Designing a minibinder for a Betaproteobacteria thioesterase

The site on this thioesterase from Betaproteobacteria posed a mixed chemical problem. Its strands, helices and loops presented hydrophobic side chains alongside charged residues and backbone groups, so a binder had to cover nonpolar surface without leaving polar atoms buried and unpaired.

Target sequence: MVETARGTVHEWQRDHMGHINVRAYMEFFEEACWQLYSMLGLTASKLRAGAVHLAAVQQNIRYSKELYPGDTVAVRSLVLELRDKVLRFRHELVNTETGDVCADCEFTVVCLDPEARKSRPFPPETAERARVLMESPS

Starting sequence of the 72-residue minibinder: SIPVKVIRLINKKGFTAYIVQIEDDFWLKKDEKEAEEFIKEEGIKPEQISYYVVYMLLGGIDKNGFQDDFEN

Predicted starting complex, target first:
């Protein structure tokens, strides 16, 4: 796994119950997605250039433990599967004090050709980088 | 028969688009009407179809089915 985000739970992220709200979990995972895509060579500037688009066609989220304002967190990520036109990856939101996985999200993302409006193979560079990120740390 | 997925994508701005998935092939449609027309043209029967909604964290979809946030 690689670290794709790090942060702190803030008071404005509390819900009416005193816990972190669900939107805050998704914000950490969103940051992690951008960082992971950049590591795969799919930087924001390349996506803005319009050669390829990405679409999340499935998102599976689990909430396991509560987080509170003042808690420090990190997201760690792993590529689960690389197919020609499809990439699956996982983000784990970890409380850095306790080591607990507090939430996780699995994404299924497709590479699209915006002109053809159809799926296309990931660029070769992206595919090669994804394979490196599938390996477990030693 | 081959399973088909119809996926309604909703971005953070509330714009929507549709993906029709057949195995590992995905077609992007700007709206439900285009998705239905594609389904008819391909001869896809209702019993093949499962429907999904995804609220996309990244990548927006403009009124034409592409993310306009990438234009800047």
């Amino acid at each position: 796994m690689v670290e794709t985000a790090r942060g702190t739970v803030h008071e404005w992220q509390r819900d009416h119950m005193g816990h972190i709200n669900v939107r805050a979990y998704m914000e950490f995972f969103e940051e992690a997605c951008w960082q992971l895509y950049s590591m795969l060579g799919l930087t924001a500037s390349k996506l803005r250039a319009g050669a390829v688009h990405l679409a999340a066609v499935q998102q599976n989220i689990r909430y396991s433990k509560e987080l509170y304002p003042g808690d420090t967190v990190a997201v760690r990520s792993l590529v689960l599967e690389l197919r020609d036109k499809v990439l699956r990856f996982r983000h784990e939101l970890v409380n850095t004090e306790t080591g607990d996985v507090c939430a996780d999200c699995e994404f299924t993302v497709v590479c699209l050709d915006p002109e053809a409006r159809k799926s296309r193979p990931f660029p070769p560079e992206t595919a090669e980088r994804a394979r490196v990120l599938m390996e477990s740390p030693s | 028969s081959i399973p088909v997925k119809v996926i309604r994508l909703i971005n953070k701005k509330g714009f929507t688009a549709y993906i029709v998935q057949i195995e590992d092939d995905f077609w992007l449609k700007k709206d439900e009407k285009e998705a239905e027309e594609f389904i008819k043209e391909e001869g896809i029967k209702p019993e093949q179809i499962s429907y999904y909604v995804v609220y996309m964290l990244l990548g927006g979809i403009d009124k034409n089915g592409f993310q306009d946030d990438f234009e800047n």

All structures and binding changes described here were computed, not measured in the lab.

In the starting model, the binder's third strand made backbone hydrogen bonds from Phe26 and Leu28 to target Ser119 and Arg117. In the loop after its fourth strand, Leu57 and Leu58 lay against a largely helical patch of the target, and farther along its Phe70 met target Trp34, Leu47 and Arg48. Each mutant carried substitutions in the binder and was built on, and compared with, the best design so far, called the current lead.

Modelling Ile7Tyr+Leu28Ile+Lys29Ile suggested poorer binding than the starting design, which remained the current lead. On the binder's first strand, Tyr7 met target Val57 as isoleucine had. On its third, Ile28 reached target Leu112 and kept the backbone pairing with target Arg117 but lost a further hydrogen bond to that residue, while position 29 stayed at the margin. Binder Phe26 also lost contact with target Val57. These losses may have outweighed new contacts elsewhere, but no substitution could be blamed individually.

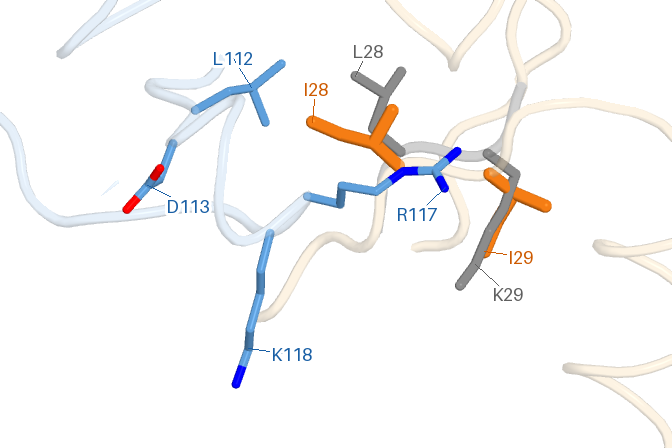
Leu28Ile+Lys29Ile is shown near target Leu112, Asp113, Arg117 and Lys118, with old side chains gray, new ones orange and target residues blue. The close-ups each come from a single predicted structure, whose polar contacts are dashed; the discussion ignores those that don't recur across predictions.

Met56Gln was evaluated for its effect on binding, and the prediction was favorable. Just past the binder's fourth strand, methionine had rested against target Ala55. Glutamine lay against target Ala56 instead and hydrogen-bonded to its backbone. An amide can satisfy an exposed backbone group far better than a thioether can, which probably accounted for the gain. This mutant became the current lead.

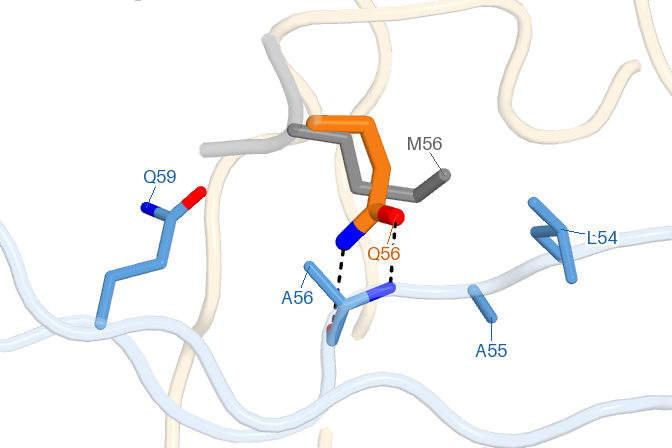
Met56Gln is shown with target Leu54, Ala55, Ala56 and Gln59.

With Leu58Ile, predicted affinity stayed about level with the current lead, and the substitution was not kept. In the binder's loop, isoleucine preserved leucine's contacts with target Cys33, Trp34 and Tyr37 but missed Glu30. This helical surface seemed to tolerate different branching in a hydrophobic side chain of the same size.

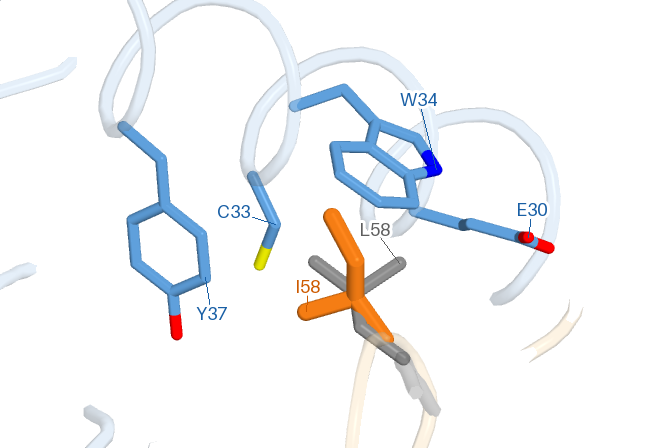
Leu58Ile is shown with target Glu30, Cys33, Trp34 and Tyr37.

The mutant Lys29Arg+Leu58Phe+Gln67Leu was predicted to be affinity-preserving and did not replace the current lead. Binder Phe58 retained the target's aromatic Trp34 and Tyr37 but lost Glu30 and Cys33. Later in the loop, Leu67 kept target His53 and added Leu112, while Arg29 on the third strand placed a positive charge near target Arg117. Added nonpolar contact and charge repulsion may have offset each other, though their effects were not separated.

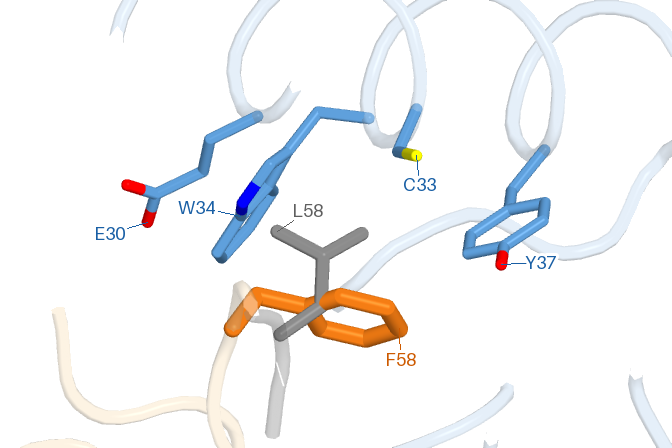
Leu58Phe is shown beside target Glu30, Cys33, Trp34 and Tyr37.

For the Leu28Trp mutant, the computed affinity improved. Tryptophan kept the third strand's contact and backbone pairing with target Arg117 and extended to target Leu112. Target Arg117 also gained a salt bridge from binder Glu34 and a contact from binder Phe66. Isoleucine at this position had reached Leu112 too, in an unsuccessful combination, so the benefit plausibly involved the broad indole ring and the fuller enclosure of the arginine. Leu28Trp joined Met56Gln in the current lead.

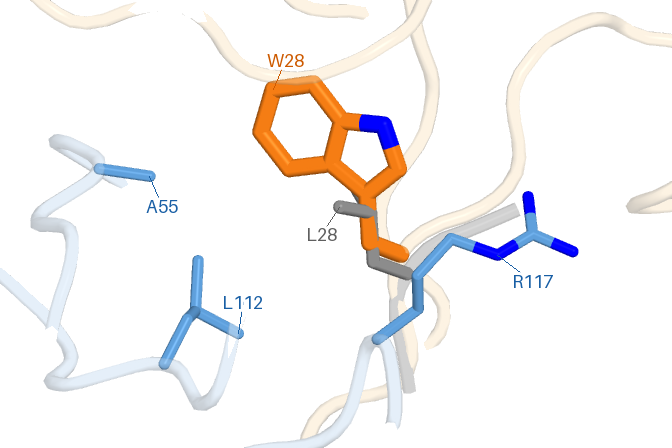
Leu28Trp is shown with target Ala55, Leu112 and Arg117.

The Asp69Tyr form of the binder was predicted to grip the target about as tightly as the current lead, which stayed unchanged. The loop aspartate had touched target Leu47 and His53, and tyrosine added Trp34 and Leu54. An aromatic ring is a reasonable partner for such residues, and the contacts did not explain why wider coverage brought no clear gain.

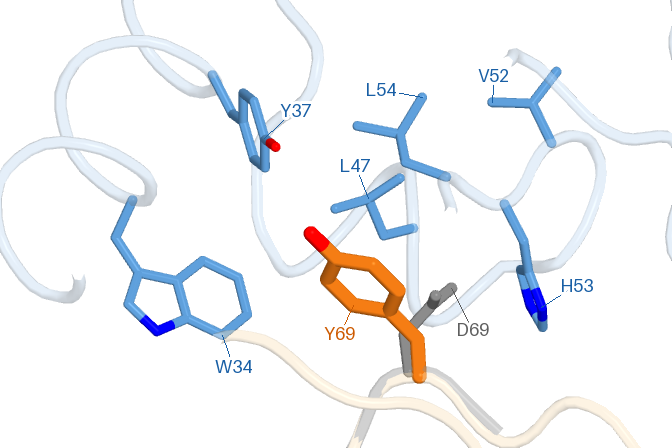
Asp69Tyr is shown with target Trp34, Leu47, His53 and Leu54.

Modelling Leu57Val suggested weaker binding, so leucine stayed. This loop leucine had spanned target Met26, Phe29, Glu30 and Phe107, and the shorter valine no longer reached Phe29. The binder's Glu34 and Phe66 also lost their contacts with target Arg117, although its Ile61 gained target Trp34 and Leu47. Hydrophobic character alone appeared insufficient at position 57, where reach and shape probably mattered as well.

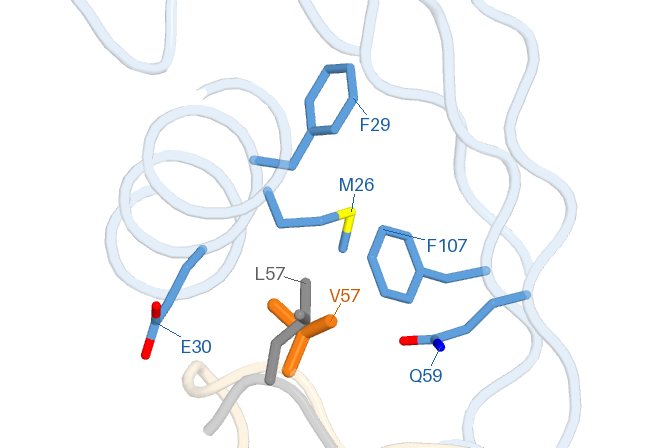
Leu57Val is shown with target Met26, Phe29, Glu30 and Phe107.

Phe66Gln+Asp69Tyr+Phe70Pro was assessed next, and the predicted effect on binding was unfavorable. All three sat in the loop near the binder's C terminus. Position 66 left target Arg117 for His53. Tyr69 met target Trp34, Ala44, Leu47 and Arg48, the surface that binder Phe70 had covered, and hydrogen-bonded to the Arg48 backbone, while Pro70 kept only target Trp34. Binder Trp28 lost target Leu112, and binder Leu57 lost target Phe29. The tyrosine seemed mainly to replace existing contacts as others loosened, and the mutant was set aside.

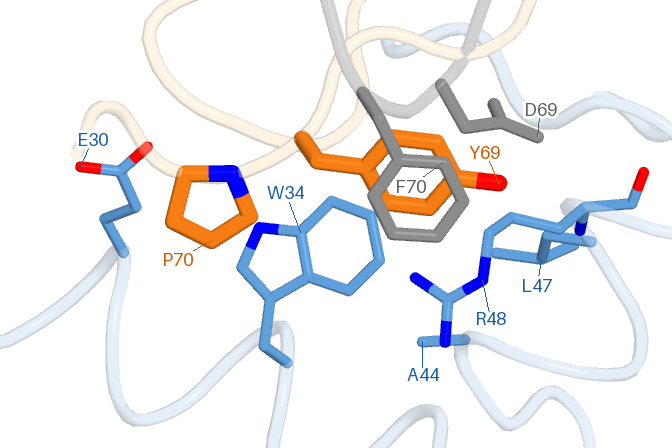
Asp69Tyr+Phe70Pro is shown with target Trp34, Ala44, Leu47 and Arg48, with the old binder superimposed on the new pose.

With Leu58Glu, predicted affinity fell below that of the current lead, and leucine was retained. Glutamate touched only target Trp34, giving up Glu30, Cys33 and Tyr37, and the neighboring binder Leu57 exchanged target Met26 and Phe29 for Cys33. A carboxylate is costly to remove from water and may also have been repelled by target Glu30, making it a likely mismatch for this mostly nonpolar patch.

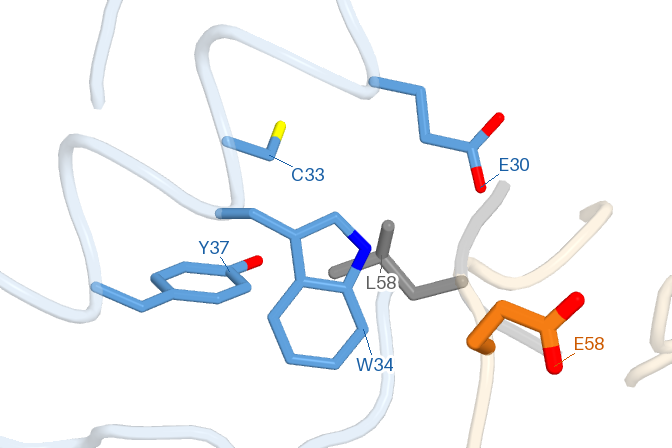
Leu58Glu is shown with target Glu30, Cys33, Trp34 and Tyr37.

The mutant Phe26Glu was predicted to be strongly affinity-lowering and was discarded. From the binder's third strand, phenylalanine had nestled against target Val57, Val86, Val110 and Ser119. Glutamate kept the backbone hydrogen bonds to target Ser119 and added one through its side chain, but it lost Val57 and Val86. The binder shifted on the target, and its Asp24 lost a salt bridge to target Arg83. Extra hydrogen bonding apparently could not replace a nonpolar ring among the valines.

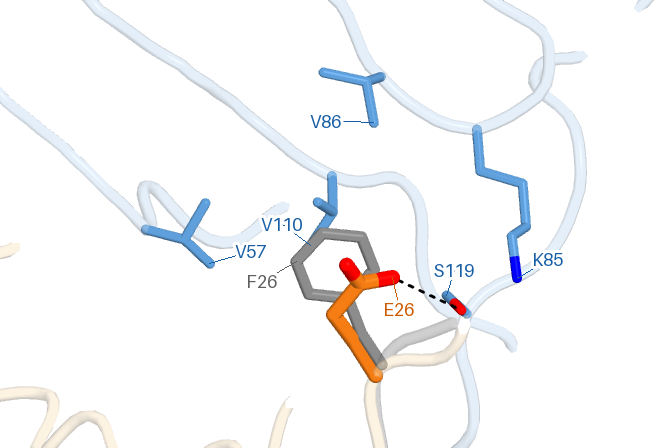
Phe26Glu is shown with target Val57, Val86, Val110 and Ser119.

For the Leu57Phe mutant, the expected affinity declined, leaving the current lead in place. Phenylalanine kept target Met26, Glu30 and Phe107 but, like valine, missed Phe29. Beside it, binder Leu58 lost target Cys33 and gained Leu54. Since a smaller and a larger hydrophobic residue both fared worse, leucine's particular shape probably suited this space.

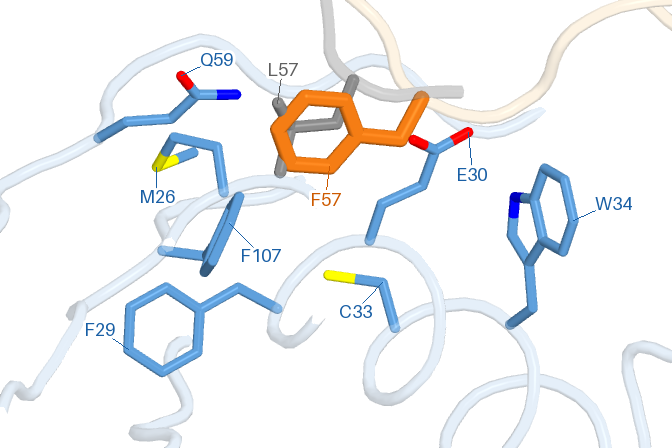
Leu57Phe is shown with target Met26, Phe29, Glu30, Cys33 and Phe107.

The Gln67Arg form was predicted to hold the target less tightly and was not carried forward. The loop glutamine had rested against target His53. Arginine kept that contact, hydrogen-bonded to the histidine and reached target Pro114, but binder Phe66 lost target Arg117. That loss, or the cost of partly burying a charge, might have been responsible, since the local contacts alone did not explain the decline.

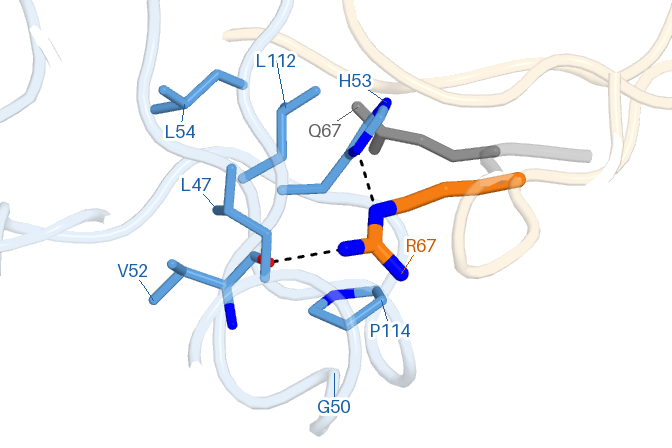
Gln67Arg is shown with target Leu47, Val52, His53 and Pro114.

Modelling Asp25Glu suggested essentially unchanged binding, and aspartate stayed on the binder's third strand. The longer glutamate preserved the salt bridge to target Lys85 and added another to Lys118, along with a hydrogen bond to Ser119. Polar interactions must compete with water and restrain a flexible side chain, which may be why the additions brought no clear benefit.

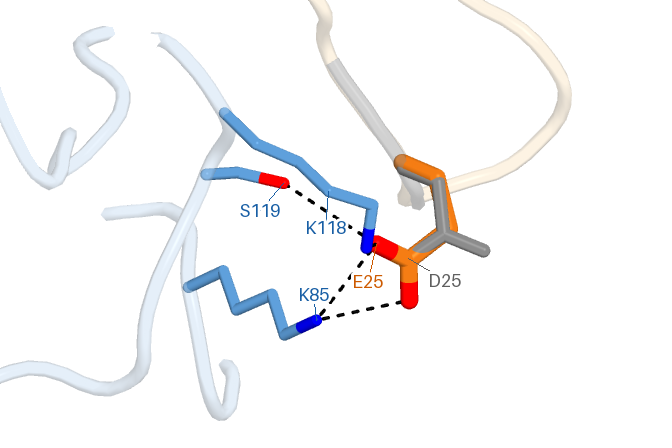
Asp25Glu is shown with target Lys85, Lys118 and Ser119.

Leu9Val+Ile19Tyr+Leu58Val was evaluated, and the binding prediction was strongly unfavorable. Position 9 on the binder's first strand only grazed the target before and after. On the second strand, Tyr19 added target Ala55 and Leu112 to isoleucine's contact with Val57, while Val58 in the loop lost target Trp34 and Tyr37. Binder Phe26 and Trp28 lost target Val86 and Leu112, respectively. Valine may have been too short at 58, or the strand substitutions may have disturbed nearby packing. The causes could not be separated, and none of the three was kept.

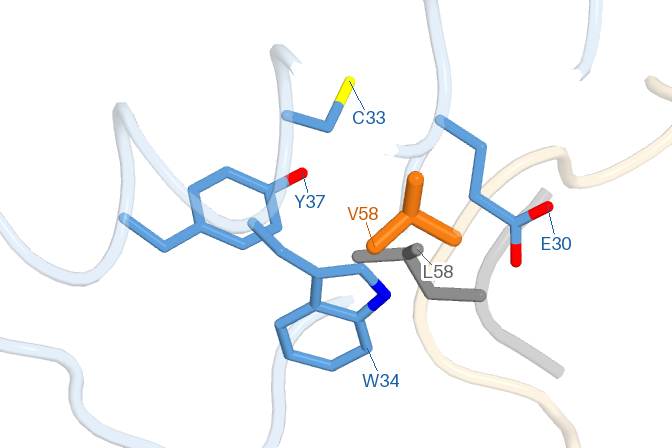
Leu58Val is shown with target Glu30, Cys33, Trp34 and Tyr37.

With Asp68Leu, computed affinity diminished relative to the current lead, so aspartate remained. This loop residue had only brushed target His53, and leucine made similarly faint contact with target Leu47. Binder Phe66 took the place of binder Gln67 against target His53. The substitution may have rearranged the loop without burying the new hydrophobic group, but such sparse contacts offered no firm explanation.

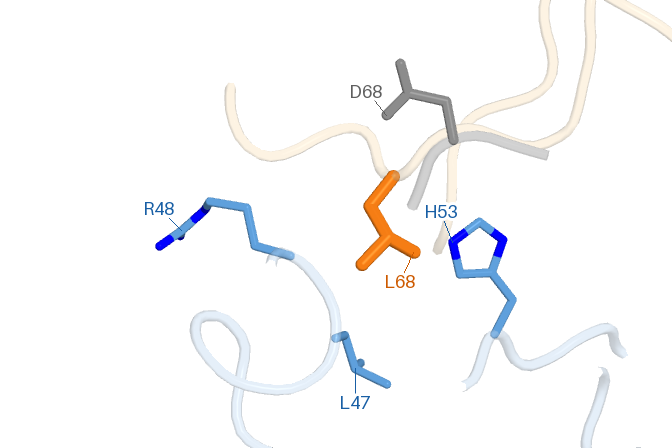
Asp68Leu is shown with target Leu47, Arg48 and His53.

The mutant Tyr55Pro+Asp69Tyr+Phe70Pro was predicted to be affinity-enhancing and became the current lead. On the binder's fourth strand, Pro55 gave up tyrosine's backbone hydrogen bond to target Gln59 and made little contact. Tyr69 kept aspartate's contacts with target Leu47 and His53, added Arg48 and hydrogen-bonded to the backbone of Leu54. Pro70 traded phenylalanine's broad contacts for a hydrogen bond from its backbone to target Arg48.

Asp69Tyr alone had been neutral, and Asp69Tyr+Phe70Pro had fared worse when accompanied by Phe66Gln, so the outcome seemed to depend on context. Proline restricts the backbone, and the two prolines may have favored a loop shape that seated the tyrosine well, but no single substitution could take the credit.

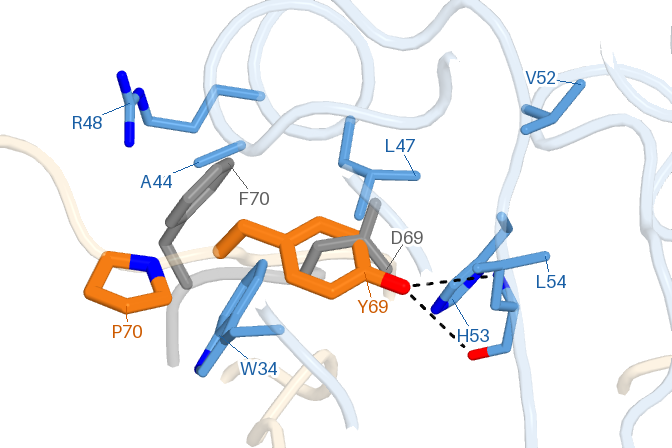
Asp69Tyr+Phe70Pro is shown with target Trp34, Leu47, Arg48, His53 and Leu54.

For Leu57Thr+Tyr69Gln+Glu71Ala, the predicted affinity declined sharply, and the current lead stood. The small, polar Thr57 retained only target Glu30, losing Met26, Phe29 and Phe107. Gln69 held none of tyrosine's contacts steadily, and Ala71, near the binder's C terminus, lost glutamate's faint contact with target Arg48. Binder Phe66 and Gln67 also came away from target Arg117 and His53. Weakening the patches around binder positions 57 and 69 together was a plausible cause, though their shares were unknown.

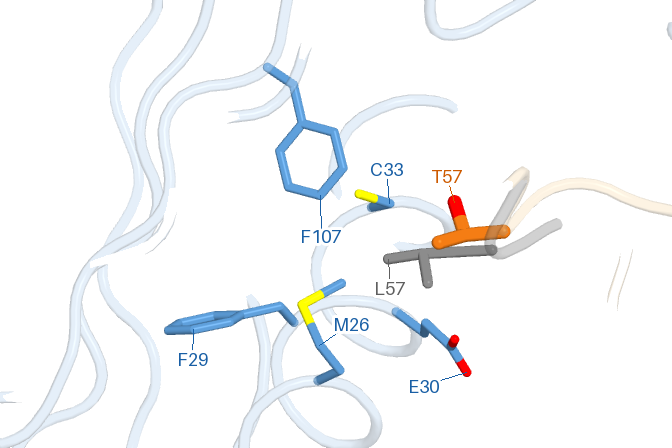
Leu57Thr is shown with target Met26, Phe29, Glu30 and Phe107.

The best design overall carried Leu28Trp+Tyr55Pro+Met56Gln+Asp69Tyr+Phe70Pro. It was predicted to bind far better than the starting design, and its interface was modelled with confidence.

Final sequence: SIPVKVIRLINKKGFTAYIVQIEDDFWWKKDEKEAEEFIKEEGIKPEQISYYVVPQLLGGIDKNGFQDYPEN

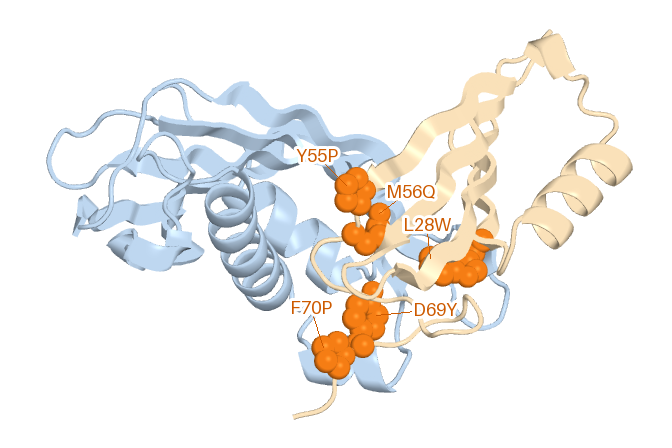
The whole final complex is shown with the target pale blue, the binder pale orange and the side chains that differ from the start as orange spheres.

The predictions favored a binder that paired a strand with the backbone of target Arg117 and Ser119 and carried aromatic side chains along it: Phe26 against target Val57, Val86 and Val110, and Trp28 against target His53, Leu112 and Arg117. Either acidic residue served at binder position 25, opposite target Lys85. In the binder's loop, they favored glutamine at 56 to bond with the backbone of target Ala56, leucine at 57 to reach target Phe29, and leucine or a comparable hydrophobic residue at 58 against target Trp34 and Tyr37. Tyrosine at 69, beside target Leu47, Arg48 and His53, was favored in combination with prolines at 55 and 70.

The predictions argued against glutamate at binder position 58 and especially at 26, valine or phenylalanine at 57, arginine at 67 and leucine at 68. Extra contacts alone were a poor guide, and the favored designs added theirs while keeping the binder's hydrophobic residues at 26, 57 and 58.